Changes to a nanobody against a Pseudomonas DUF2845 domain-containing protein

The target is a DUF2845 domain-containing protein from Pseudomonas, or possibly one domain of it: MPFNALRVSVLLILSTIVWPAHAESLRCGSQLVNTDDHISEIYRKCGRPGSRANLGYIEVVDSYRRRSDVKVEEWVYGPWNGMYHYLTFRGDRLFKIESKRGQ

The starting binder is a nanobody, numbered sequentially along its chain: QVQLQESGGGVVGPGGSLRLACAFSGRTFSIYQIAWFRQTPGEERDFVAAIRLRSDRTSYGDFVEGRFTITRDNAKNTVNLQMNFLKPEDTADYYCAAMFIRSDGDFYMYWGQGTQVTVSS

Co-folded model of the target and the binder:
């Protein structure tokens, strides 16, 4: 059995790991907020964002195939340790967290 | 890729009218939602109007109060905002944006560079 192949495979596995673009949670000081948390909880734990933007409405389809329009809003926090955090809300719930290094 | 160019901004007296145009370039115009936003210095960007190009459904910000109309020109891949009965508080930079909404509910935004509207006596 080729013993070199096993060791090379371990190293290659580490080099080919693809990380997701989204975070499921964000640390605001000692507090943690998660996707699906209510917008008021985010404000209480993370404080006033550096900016907010009303992005209008999008159509969403639920598991019962019902269509509704949902308000979309973006909050930006940071820079915290060189990182900006973009929080997307759909209605009153946190939908997505994206973190990007600042310039 | 997707690019947006606004035009039609300018200076007008109170009660006047302006027509803004958003020229879309890129693939598959009809799959987007095109929207107008406005921003004054030191304030947050605010939603003005949107049209969903797949269905022609429209929506408007509350402050519009029936004064603005969003329409599309299919032949030119252009979305227009007709603005009537303009007030000094309508003074702002107006931005066009294209929104692509994915099936999982996530979305992408592409922004234009903006066009200034000034309503002054």
């Amino acid at each position: 059995m080729p013993f070199n192949a096993l060791r090379v495979s371990v190293l290659l596995i580490l080099s080919t790991i693809v990380w997701p673009a989204h975070a499921e949670s964000l640390r605001c000081g000692s507090q943690l907020v998660n996707t699906d948390d209510h917008i008021s909880e985010i404000y209480r734990k993370c404080g006033r964002p550096g900016s907010r933007a009303n992005l209008g409405y999008i159509e969403v389809v639920d598991s019962y195939r019902r269509r509704s329009d949902v308000k979309v809003e973006e909050w930006v926090y940071g820079p915290w340790n060189g990182m900006y955090h973009y929080l997307t809300f759909r209605g009153d719930r946190l939908f997505k967290i994206e973190s990007k290094r600042g310039q | 890729q997707v690019q947006l160019q606004e035009s039609g901004g300018g200076v007008v007296g109170p009660g006047g009218s302006l027509r803004l145009a958003c020229a879309f370039s890129g693939r598959t115009f009809s799959i987007y939602q095109i929207a107008w936003f406005r921003q004054t210095p030191g304030e947050e960007r605010d939603f003005v109007a949107a049209i969903r190009l797949r269905s022609d459904r429209t929506s408007y910000g509350d402050f519009v109060e029936g004064r603005f109309t969003i329409t599309r020109d299919n032949a030119k891949n252009t979305v227009n905002l007709q603005m009537n009965f303009l007030k000094p508080e309508d003074t702002a930079d107006y931005y066009c944006a294209a929104m692509f909404i994915r099936s999982d509910g996530d979305f992408y935004m592409y922004w234009g560079q903006g066009t200034q509207v000034t309503v002054s006596s």

All structures and binding effects described here are predicted by computation, and none is measured in the laboratory.

1. Gly105Tyr, within the binder's CDR3 loop, is predicted to disfavor binding to the target. In the starting design, which is the first template, the backbone of Gly105 forms a hydrogen bond with target Arg90. The mutant cannot be placed on the target with confidence. Glycine allows backbone angles that other residues adopt poorly, and the loop may need that freedom to make the bond. The template is kept.

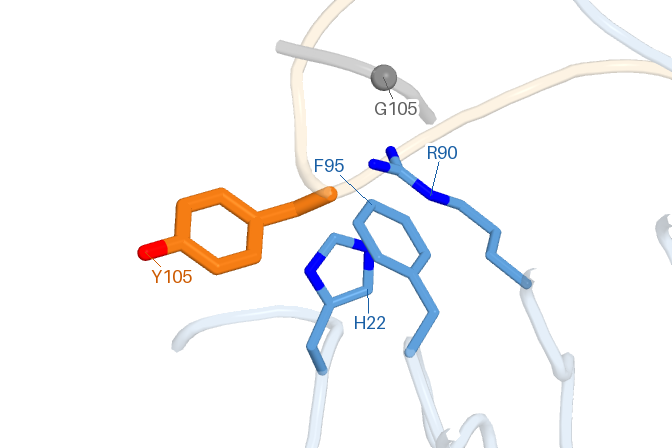
Gly105Tyr is laid onto the template's pose near target His22, Arg90 and Phe95, with the old residue in gray, the new side chain in orange and target residues in blue. Dashes in these pictures mark polar contacts in a single prediction; some don't hold up in repeat predictions, and the text doesn't count them.

2. The double change Ser55Asp and Arg102Thr compromises predicted affinity for the target. Neither binder residue, the first in CDR2 and the second in CDR3, has a steady target contact in the template, yet the mutant has no reliable bound position. The contacts do not explain the result, and both changes are dropped.

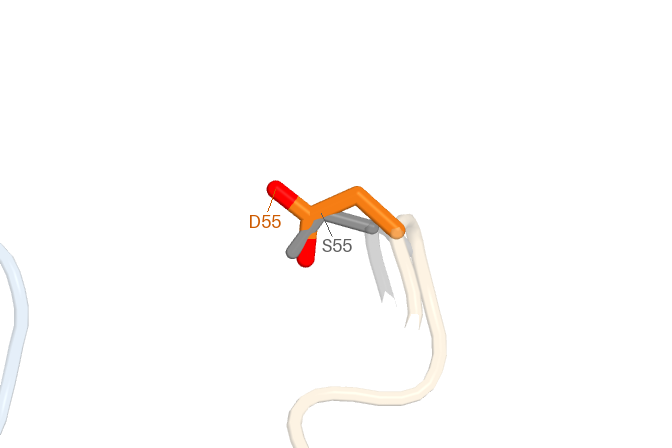
Ser55Asp is laid onto the template's pose, with no target residue near enough to be drawn.

3. Phe29Ser with Asp104Ala: a better binder, by prediction. Binder position 29, in CDR1, makes no steady contact before or after, and position 104, in CDR3, only grazes target Arg90 and Phe95 with either side chain. The differences appear elsewhere. Binder Tyr32 now rests against target Ile58 and forms a hydrogen bond to the backbone of target Glu59, while framework Phe47 gains contact with target Tyr57. Binder Ile101 loses its close fit to Ile58. The effect seems indirect, perhaps a resettling of the loops, and cannot be assigned to either change alone. This mutant becomes the template.

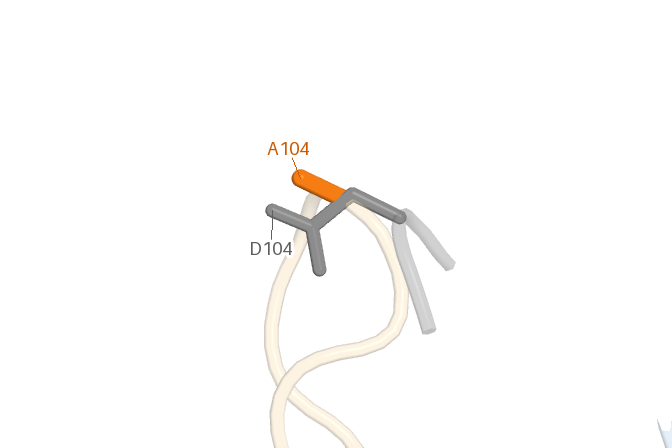
Asp104Ala is shown in close-up, with no target residue within drawing range.

4. If Ala104Leu and Gly105Tyr are applied to the binder, binding is expected to go down. Leu104 only brushes target Phe95. Tyr105 lies against target Arg90 and Phe95, but the backbone hydrogen bond to Arg90 is gone, and neighboring binder Asp106 no longer fits closely against target Lys96. The added bulk apparently fails to repay what the loop gives up, and the template stands.

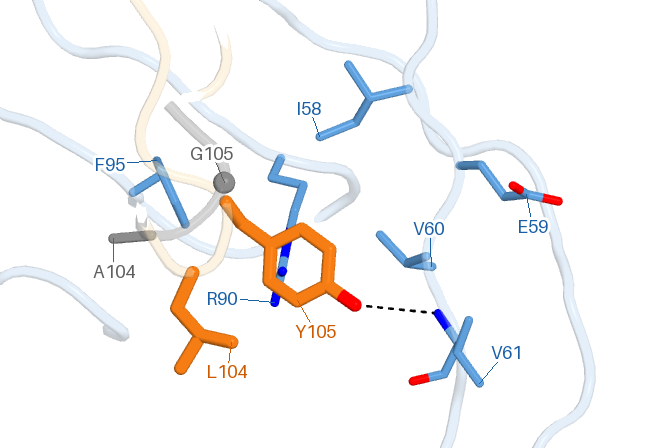
Gly105Tyr and Ala104Leu are shown with target residues including Ile58, Glu59, Arg90 and Phe95.

5. If Gly105Asp and Asp106Asn were made, binding to the target would probably be compromised. In the template, binder Asp106 sits against target Phe95 and Lys96 and forms a salt bridge with the lysine. Neutral Asn106 cannot form that bridge and is left with glancing contacts to target Arg90 and Phe95. Asp105 makes no steady contact, so the backbone bond to Arg90 is lost too. Moving the negative charge one residue along the loop does not seem to preserve its function. Neither change is kept.

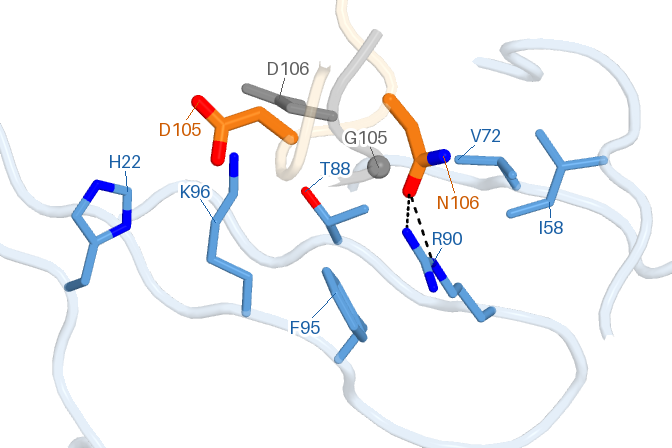
Asp106Asn and Gly105Asp are shown with target residues including Arg90, Phe95 and Lys96.

6. The Tyr32Arg mutant is predicted to bind far less strongly than the template. Binder Tyr32 both covers target Ile58 and bonds to the backbone of target Glu59; with arginine, the model finds no dependable arrangement of the complex. A flexible, charged side chain is probably a poor substitute for a rigid ring beside isoleucine, even with a glutamate nearby. Tyr32 stays.

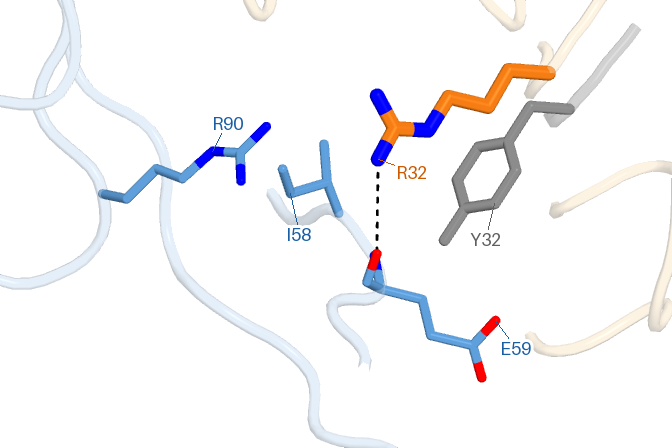
Tyr32Arg is shown with target Ile58, Glu59 and Arg90.

7. Arg52Tyr and Asp106Asn, within the binding region, are predicted to disfavor binding strongly. In the template, binder Arg52 in CDR2 forms a hydrogen bond to the backbone of target Tyr57 and a salt bridge with target Asp69, while binder Asp106 pairs with target Lys96. The mutant's placement is uncertain. Removing charged partners from separate parts of the interface is a plausible cause, although the share of each is unknown. The template is unchanged.

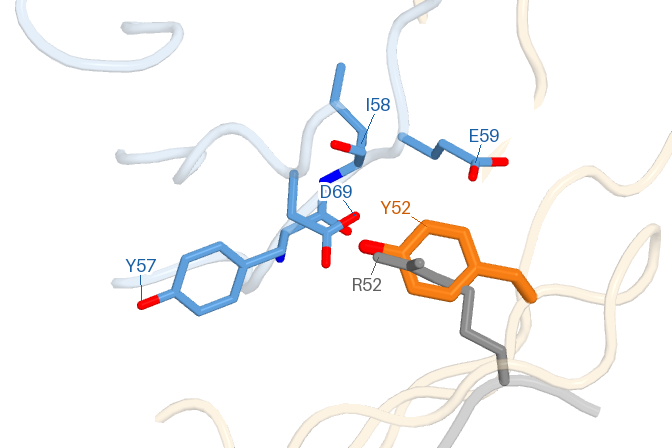
Arg52Tyr is shown with target Tyr57, Ile58, Glu59 and Asp69.

8. The combination of Ser59Gly and Phe107His severely compromises predicted affinity. Binder Ser59, in CDR2, has only slight contact with target Tyr57, whereas Phe107, in CDR3, nestles against target Leu55, Val72 and Thr88. No trustworthy bound structure emerges for the mutant. Histidine is smaller and more polar than phenylalanine and may suit this largely nonpolar patch poorly, though glycine could also loosen CDR2. Both changes are discarded.

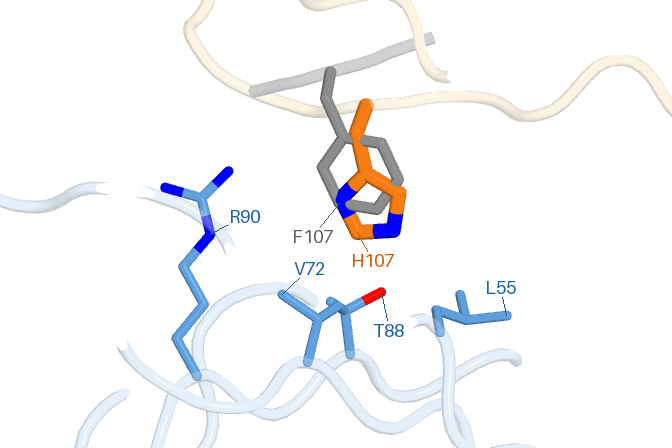
Phe107His is shown with target Leu55, Val72, Thr88 and Arg90.

9. Asp106Phe with Phe107Asp: a worse binder in the prediction. The two CDR3 side chains trade places. Phe106 leans on target Lys96 but loses the salt bridge and the contact with target Phe95. Asp107 forms a salt bridge with target Arg90 but gives up the patch of Leu55, Val72 and Thr88. Elsewhere, binder Glu44 gains a hydrogen bond to the backbone of target Arg52, and binder Arg57 a salt bridge with target Glu59. These polar gains apparently do not make up for the losses, so the original order is kept.

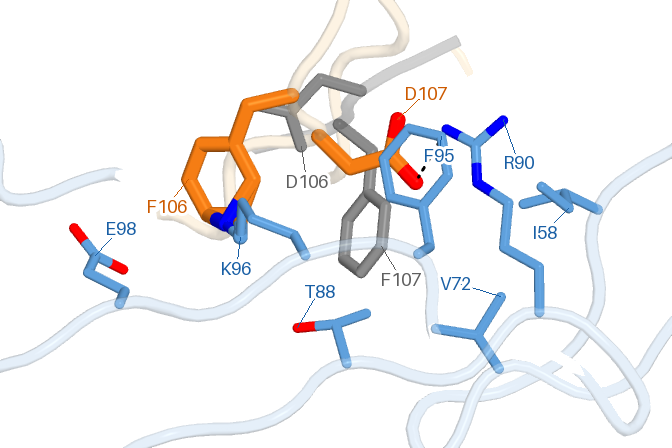
Asp106Phe and Phe107Asp are shown with target residues including Val72, Thr88, Arg90, Phe95 and Lys96.

10. If Gly105Leu and Phe107Tyr are applied, predicted binding goes down sharply. The template uses these CDR3 positions for the backbone bond to target Arg90 and the contact with target Leu55, Val72 and Thr88. The mutant's binding mode is unresolved. Leucine may restrict the loop, and the tyrosine hydroxyl may be hard to accommodate at a mostly nonpolar site, but the two effects cannot be separated. The template remains.

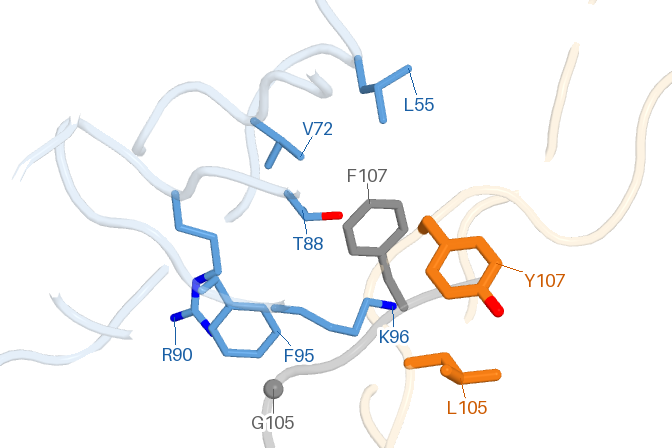
Phe107Tyr and Gly105Leu are laid onto the template's pose near target Leu55, Val72, Thr88, Arg90, Phe95 and Lys96.

11. If Tyr32Leu and Gly105Ala were made, binding would probably be badly compromised. Leucine has no hydroxyl to offer the backbone of target Glu59, and even alanine's methyl group narrows the conformations open to the binder loop that bonds to target Arg90. Either could matter, but the complex is too uncertain to show which contacts survive. Neither change is carried forward.

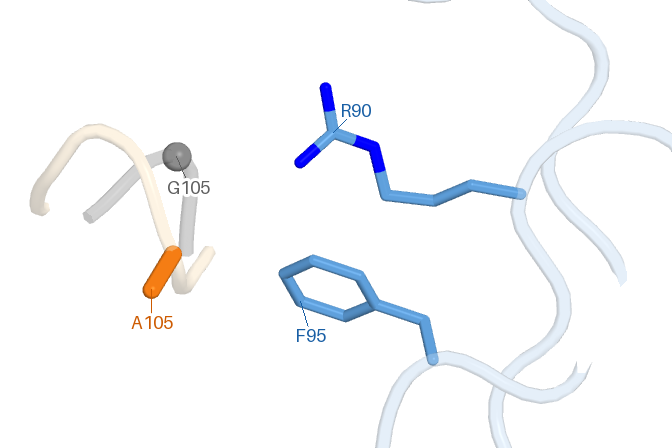
Gly105Ala is shown with target Arg90 and Phe95.

12. The Ala104Val mutant is predicted to bind less strongly than the template. Valine, like alanine, only skims target Arg90 and Phe95, so the contacts give no explanation. Together with mutant 4, the result suggests that extra nonpolar bulk finds little to engage at this CDR3 position. Ala104 is retained.

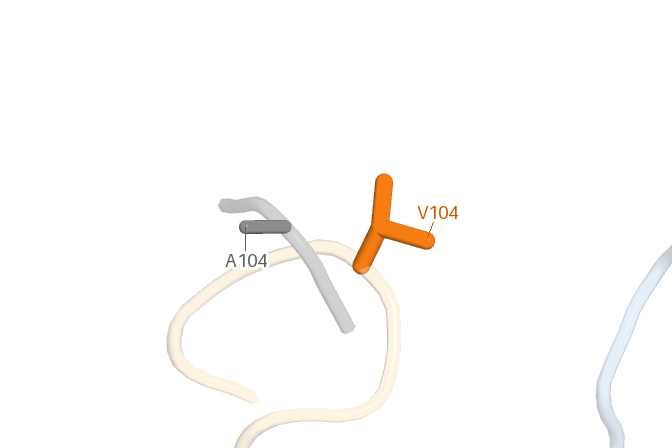
Ala104Val is shown in close-up, with no target residue close enough to appear.

13. Ser59Tyr, within the binder's CDR2 region, is predicted to favor binding. The short serine scarcely reaches target Tyr57. Tyrosine spans the gap, lying against target Tyr57 and Asp69 and forming a hydrogen bond to the aspartate. The gain belongs to this single change, and it probably comes from pairing a broad ring with a polar tip that finds a partner. This mutant becomes the template.

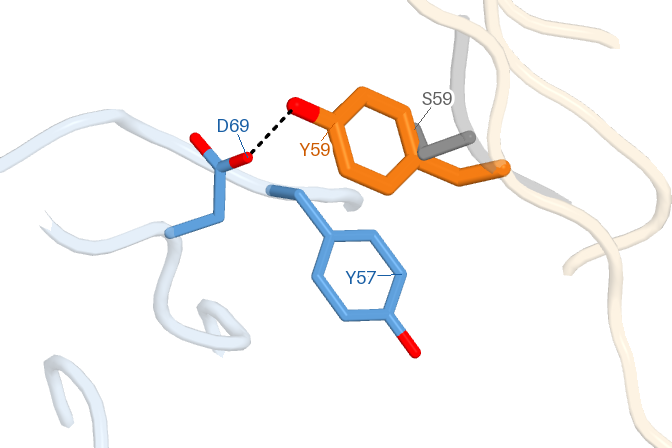
Ser59Tyr is shown with target Tyr57 and Asp69.

14. The double change Tyr32Leu and Ala104Leu greatly compromises predicted affinity. Leu32 keeps contact with target Ile58 but lacks the hydrogen bond to the backbone of target Glu59. Leu104 has no steady contact, losing even alanine's light touch on target Arg90 and Phe95. Binder Arg102 also comes close to target Lys96, bringing like charges together. The lost bond and the repulsion may both contribute, and the template is kept.

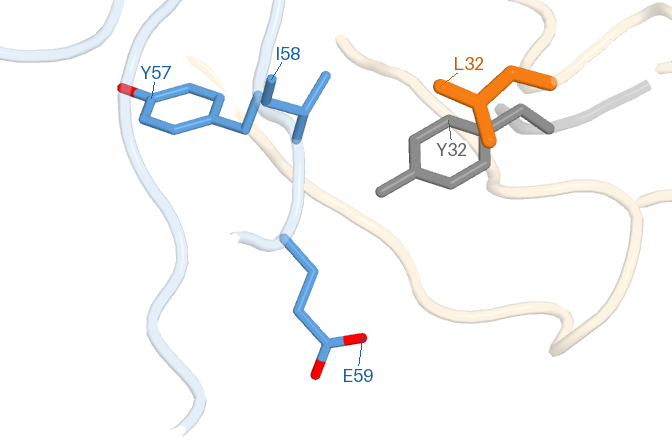
Tyr32Leu is shown with target Tyr57, Ile58 and Glu59.

15. Tyr32Phe: a worse binder, as modelled. This change removes only the hydroxyl group from the CDR1 residue. The ring still rests on target Ile58, but the hydrogen bond to the backbone of target Glu59 disappears. This is the cleanest evidence that the bond contributes, and it fits the other replacements tried here, none of which is seen to keep it. Tyr32 stays.

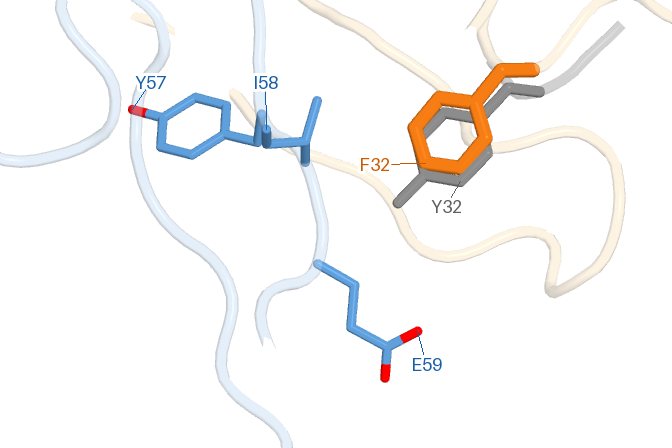
Tyr32Phe is shown with target Tyr57, Ile58 and Glu59.

16. If Tyr32Phe and Gly105Tyr are applied together, binding is expected to fall steeply. The template's hydrogen bonds to target Glu59 and Arg90 involve these two binder positions, and the mutant has no well-defined place on the target. Each change is unfavorable alone, in mutants 15 and 1, so the larger loss may reflect weakening CDR1 and CDR3 at once. Both are dropped.

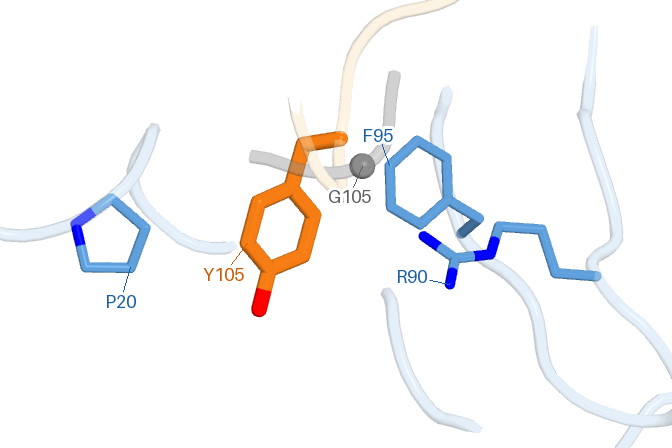
Gly105Tyr is laid onto the template's pose near target Pro20, Arg90 and Phe95.

17. If Gly105Ser and Phe107Tyr were made, binding would probably be weakened. The backbone of Ser105 bonds to target Lys96 instead of Arg90, and binder Asp106 loses its salt bridge with that lysine. Tyr107 keeps target Val72 and Thr88 but loses Leu55. Farther away, binder Glu44 gains contact with target Arg52, while the binder's own Arg52 loses its hydrogen bond to the backbone of target Tyr57. These modest substitutions seem to shift CDR3 into a poorer fit. The template stands.

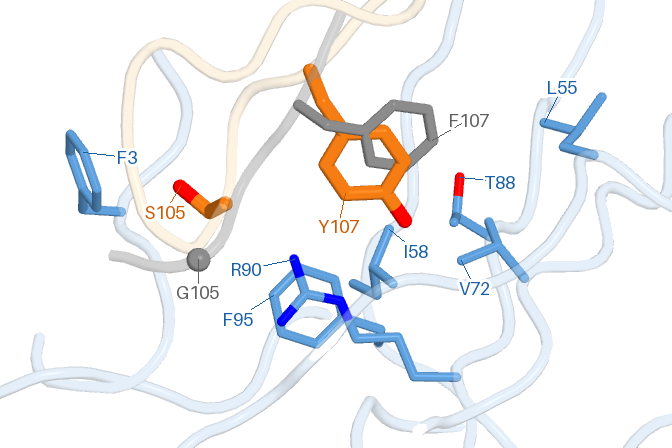
Phe107Tyr and Gly105Ser are shown with target residues including Leu55, Val72, Thr88, Arg90 and Phe95.

18. The mutant carrying Ile101Leu and Met109Phe is predicted to bind more strongly than the template. Both CDR3 positions turn marginal contacts into close ones, Leu101 with target Ile58 and Phe109 with target Leu55. Binder Arg52 loses its hydrogen bond to the backbone of target Tyr57, and binder Arg57 fits less closely against target Asp69, although both arginines have salt bridges to that aspartate. Better nonpolar complementarity probably outweighs these losses, though neither change is tested alone. This mutant becomes the template.

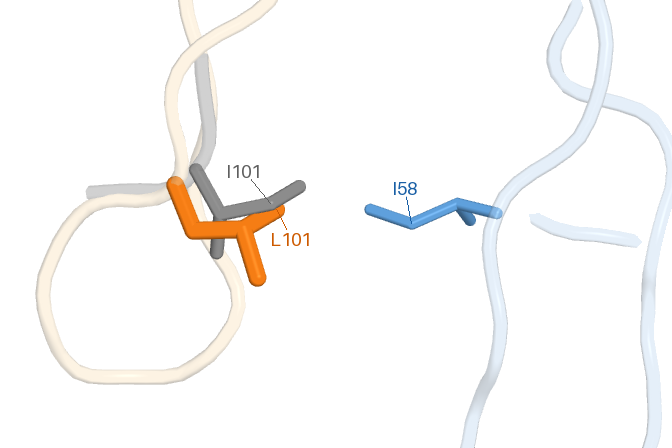
Ile101Leu is shown with target Ile58.

19. Tyr32Ser and Phe107Tyr, within the binding region, are predicted to disfavor binding strongly. Ser32 has a hydroxyl but seems too short to use it, and holds neither target Ile58 nor Glu59. Tyr107 leaves target Leu55, Val72 and Thr88 for Ile58. Binder Leu101, Asp106 and Glu44 lose their close contacts with target Ile58, Phe95 and Ser51, respectively, and Glu44 approaches the like charge of target Glu74. A new contact and salt bridge between binder Arg52 and target Glu59 apparently cannot offset so broad a rearrangement. The template is kept.

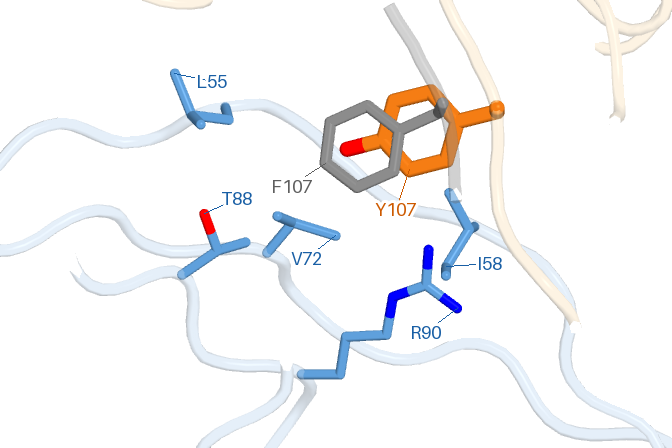
Phe107Tyr is shown with target Leu55, Ile58, Val72, Thr88 and Arg90.

The best design overall is mutant 18, which carries Phe29Ser, Ser59Tyr, Ile101Leu, Asp104Ala and Met109Phe. It is predicted to bind far better than the starting design, and its interface is modelled with moderate confidence.

Its sequence is: QVQLQESGGGVVGPGGSLRLACAFSGRTSSIYQIAWFRQTPGEERDFVAAIRLRSDRTYYGDFVEGRFTITRDNAKNTVNLQMNFLKPEDTADYYCAAMFLRSAGDFYFYWGQGTQVTVSS

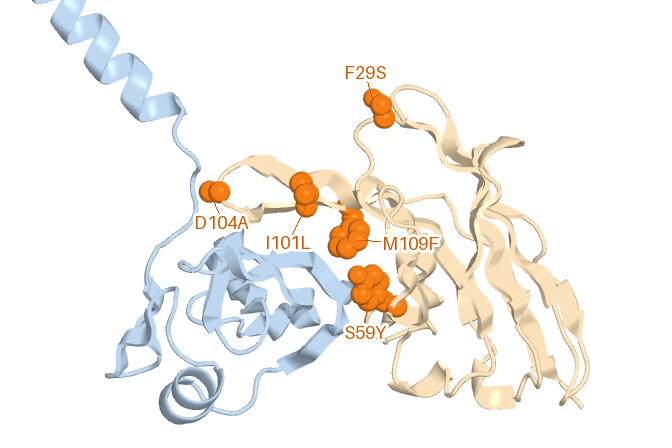
The final complex is shown with the target in pale blue, the binder in pale orange and the side chains that differ from the start as orange spheres.

The predictions favor a binder that covers the nonpolar side chains on the target's strands and supplies well-placed polar partners beside them. Target Leu55 is met by binder Phe37, Phe47, Phe107 and Phe109, with Phe47 extending along target Asn54 to Tyr57 and Phe107 reaching Val72 and Thr88. Target Ile58 is met by binder Tyr32 and Leu101. The best-supported choices, each tested by a single change, are tyrosine at binder position 32, where the hydroxyl reaches the backbone of target Glu59, and tyrosine at position 59, which joins target Tyr57 and Asp69.

Among the other polar contacts, the models favor keeping binder Gln33 against the backbone of target Tyr57, binder Arg52 and Arg57 opposite target Asp69, and binder Asp106 opposite target Lys96. Glycine is preferred at binder position 105, where the backbone bonds to target Arg90, and alanine at 104.

The predictions argue against losing the ring or hydroxyl of Tyr32, adding any of the tested side chains at 105, or enlarging Ala104. They also disfavor neutralizing Asp106 and making Phe107 more polar, although those changes, like the replacement of binder Arg52, are seen only in combinations. New salt bridges elsewhere do not rescue the mutants that give up the nonpolar patch around target Leu55.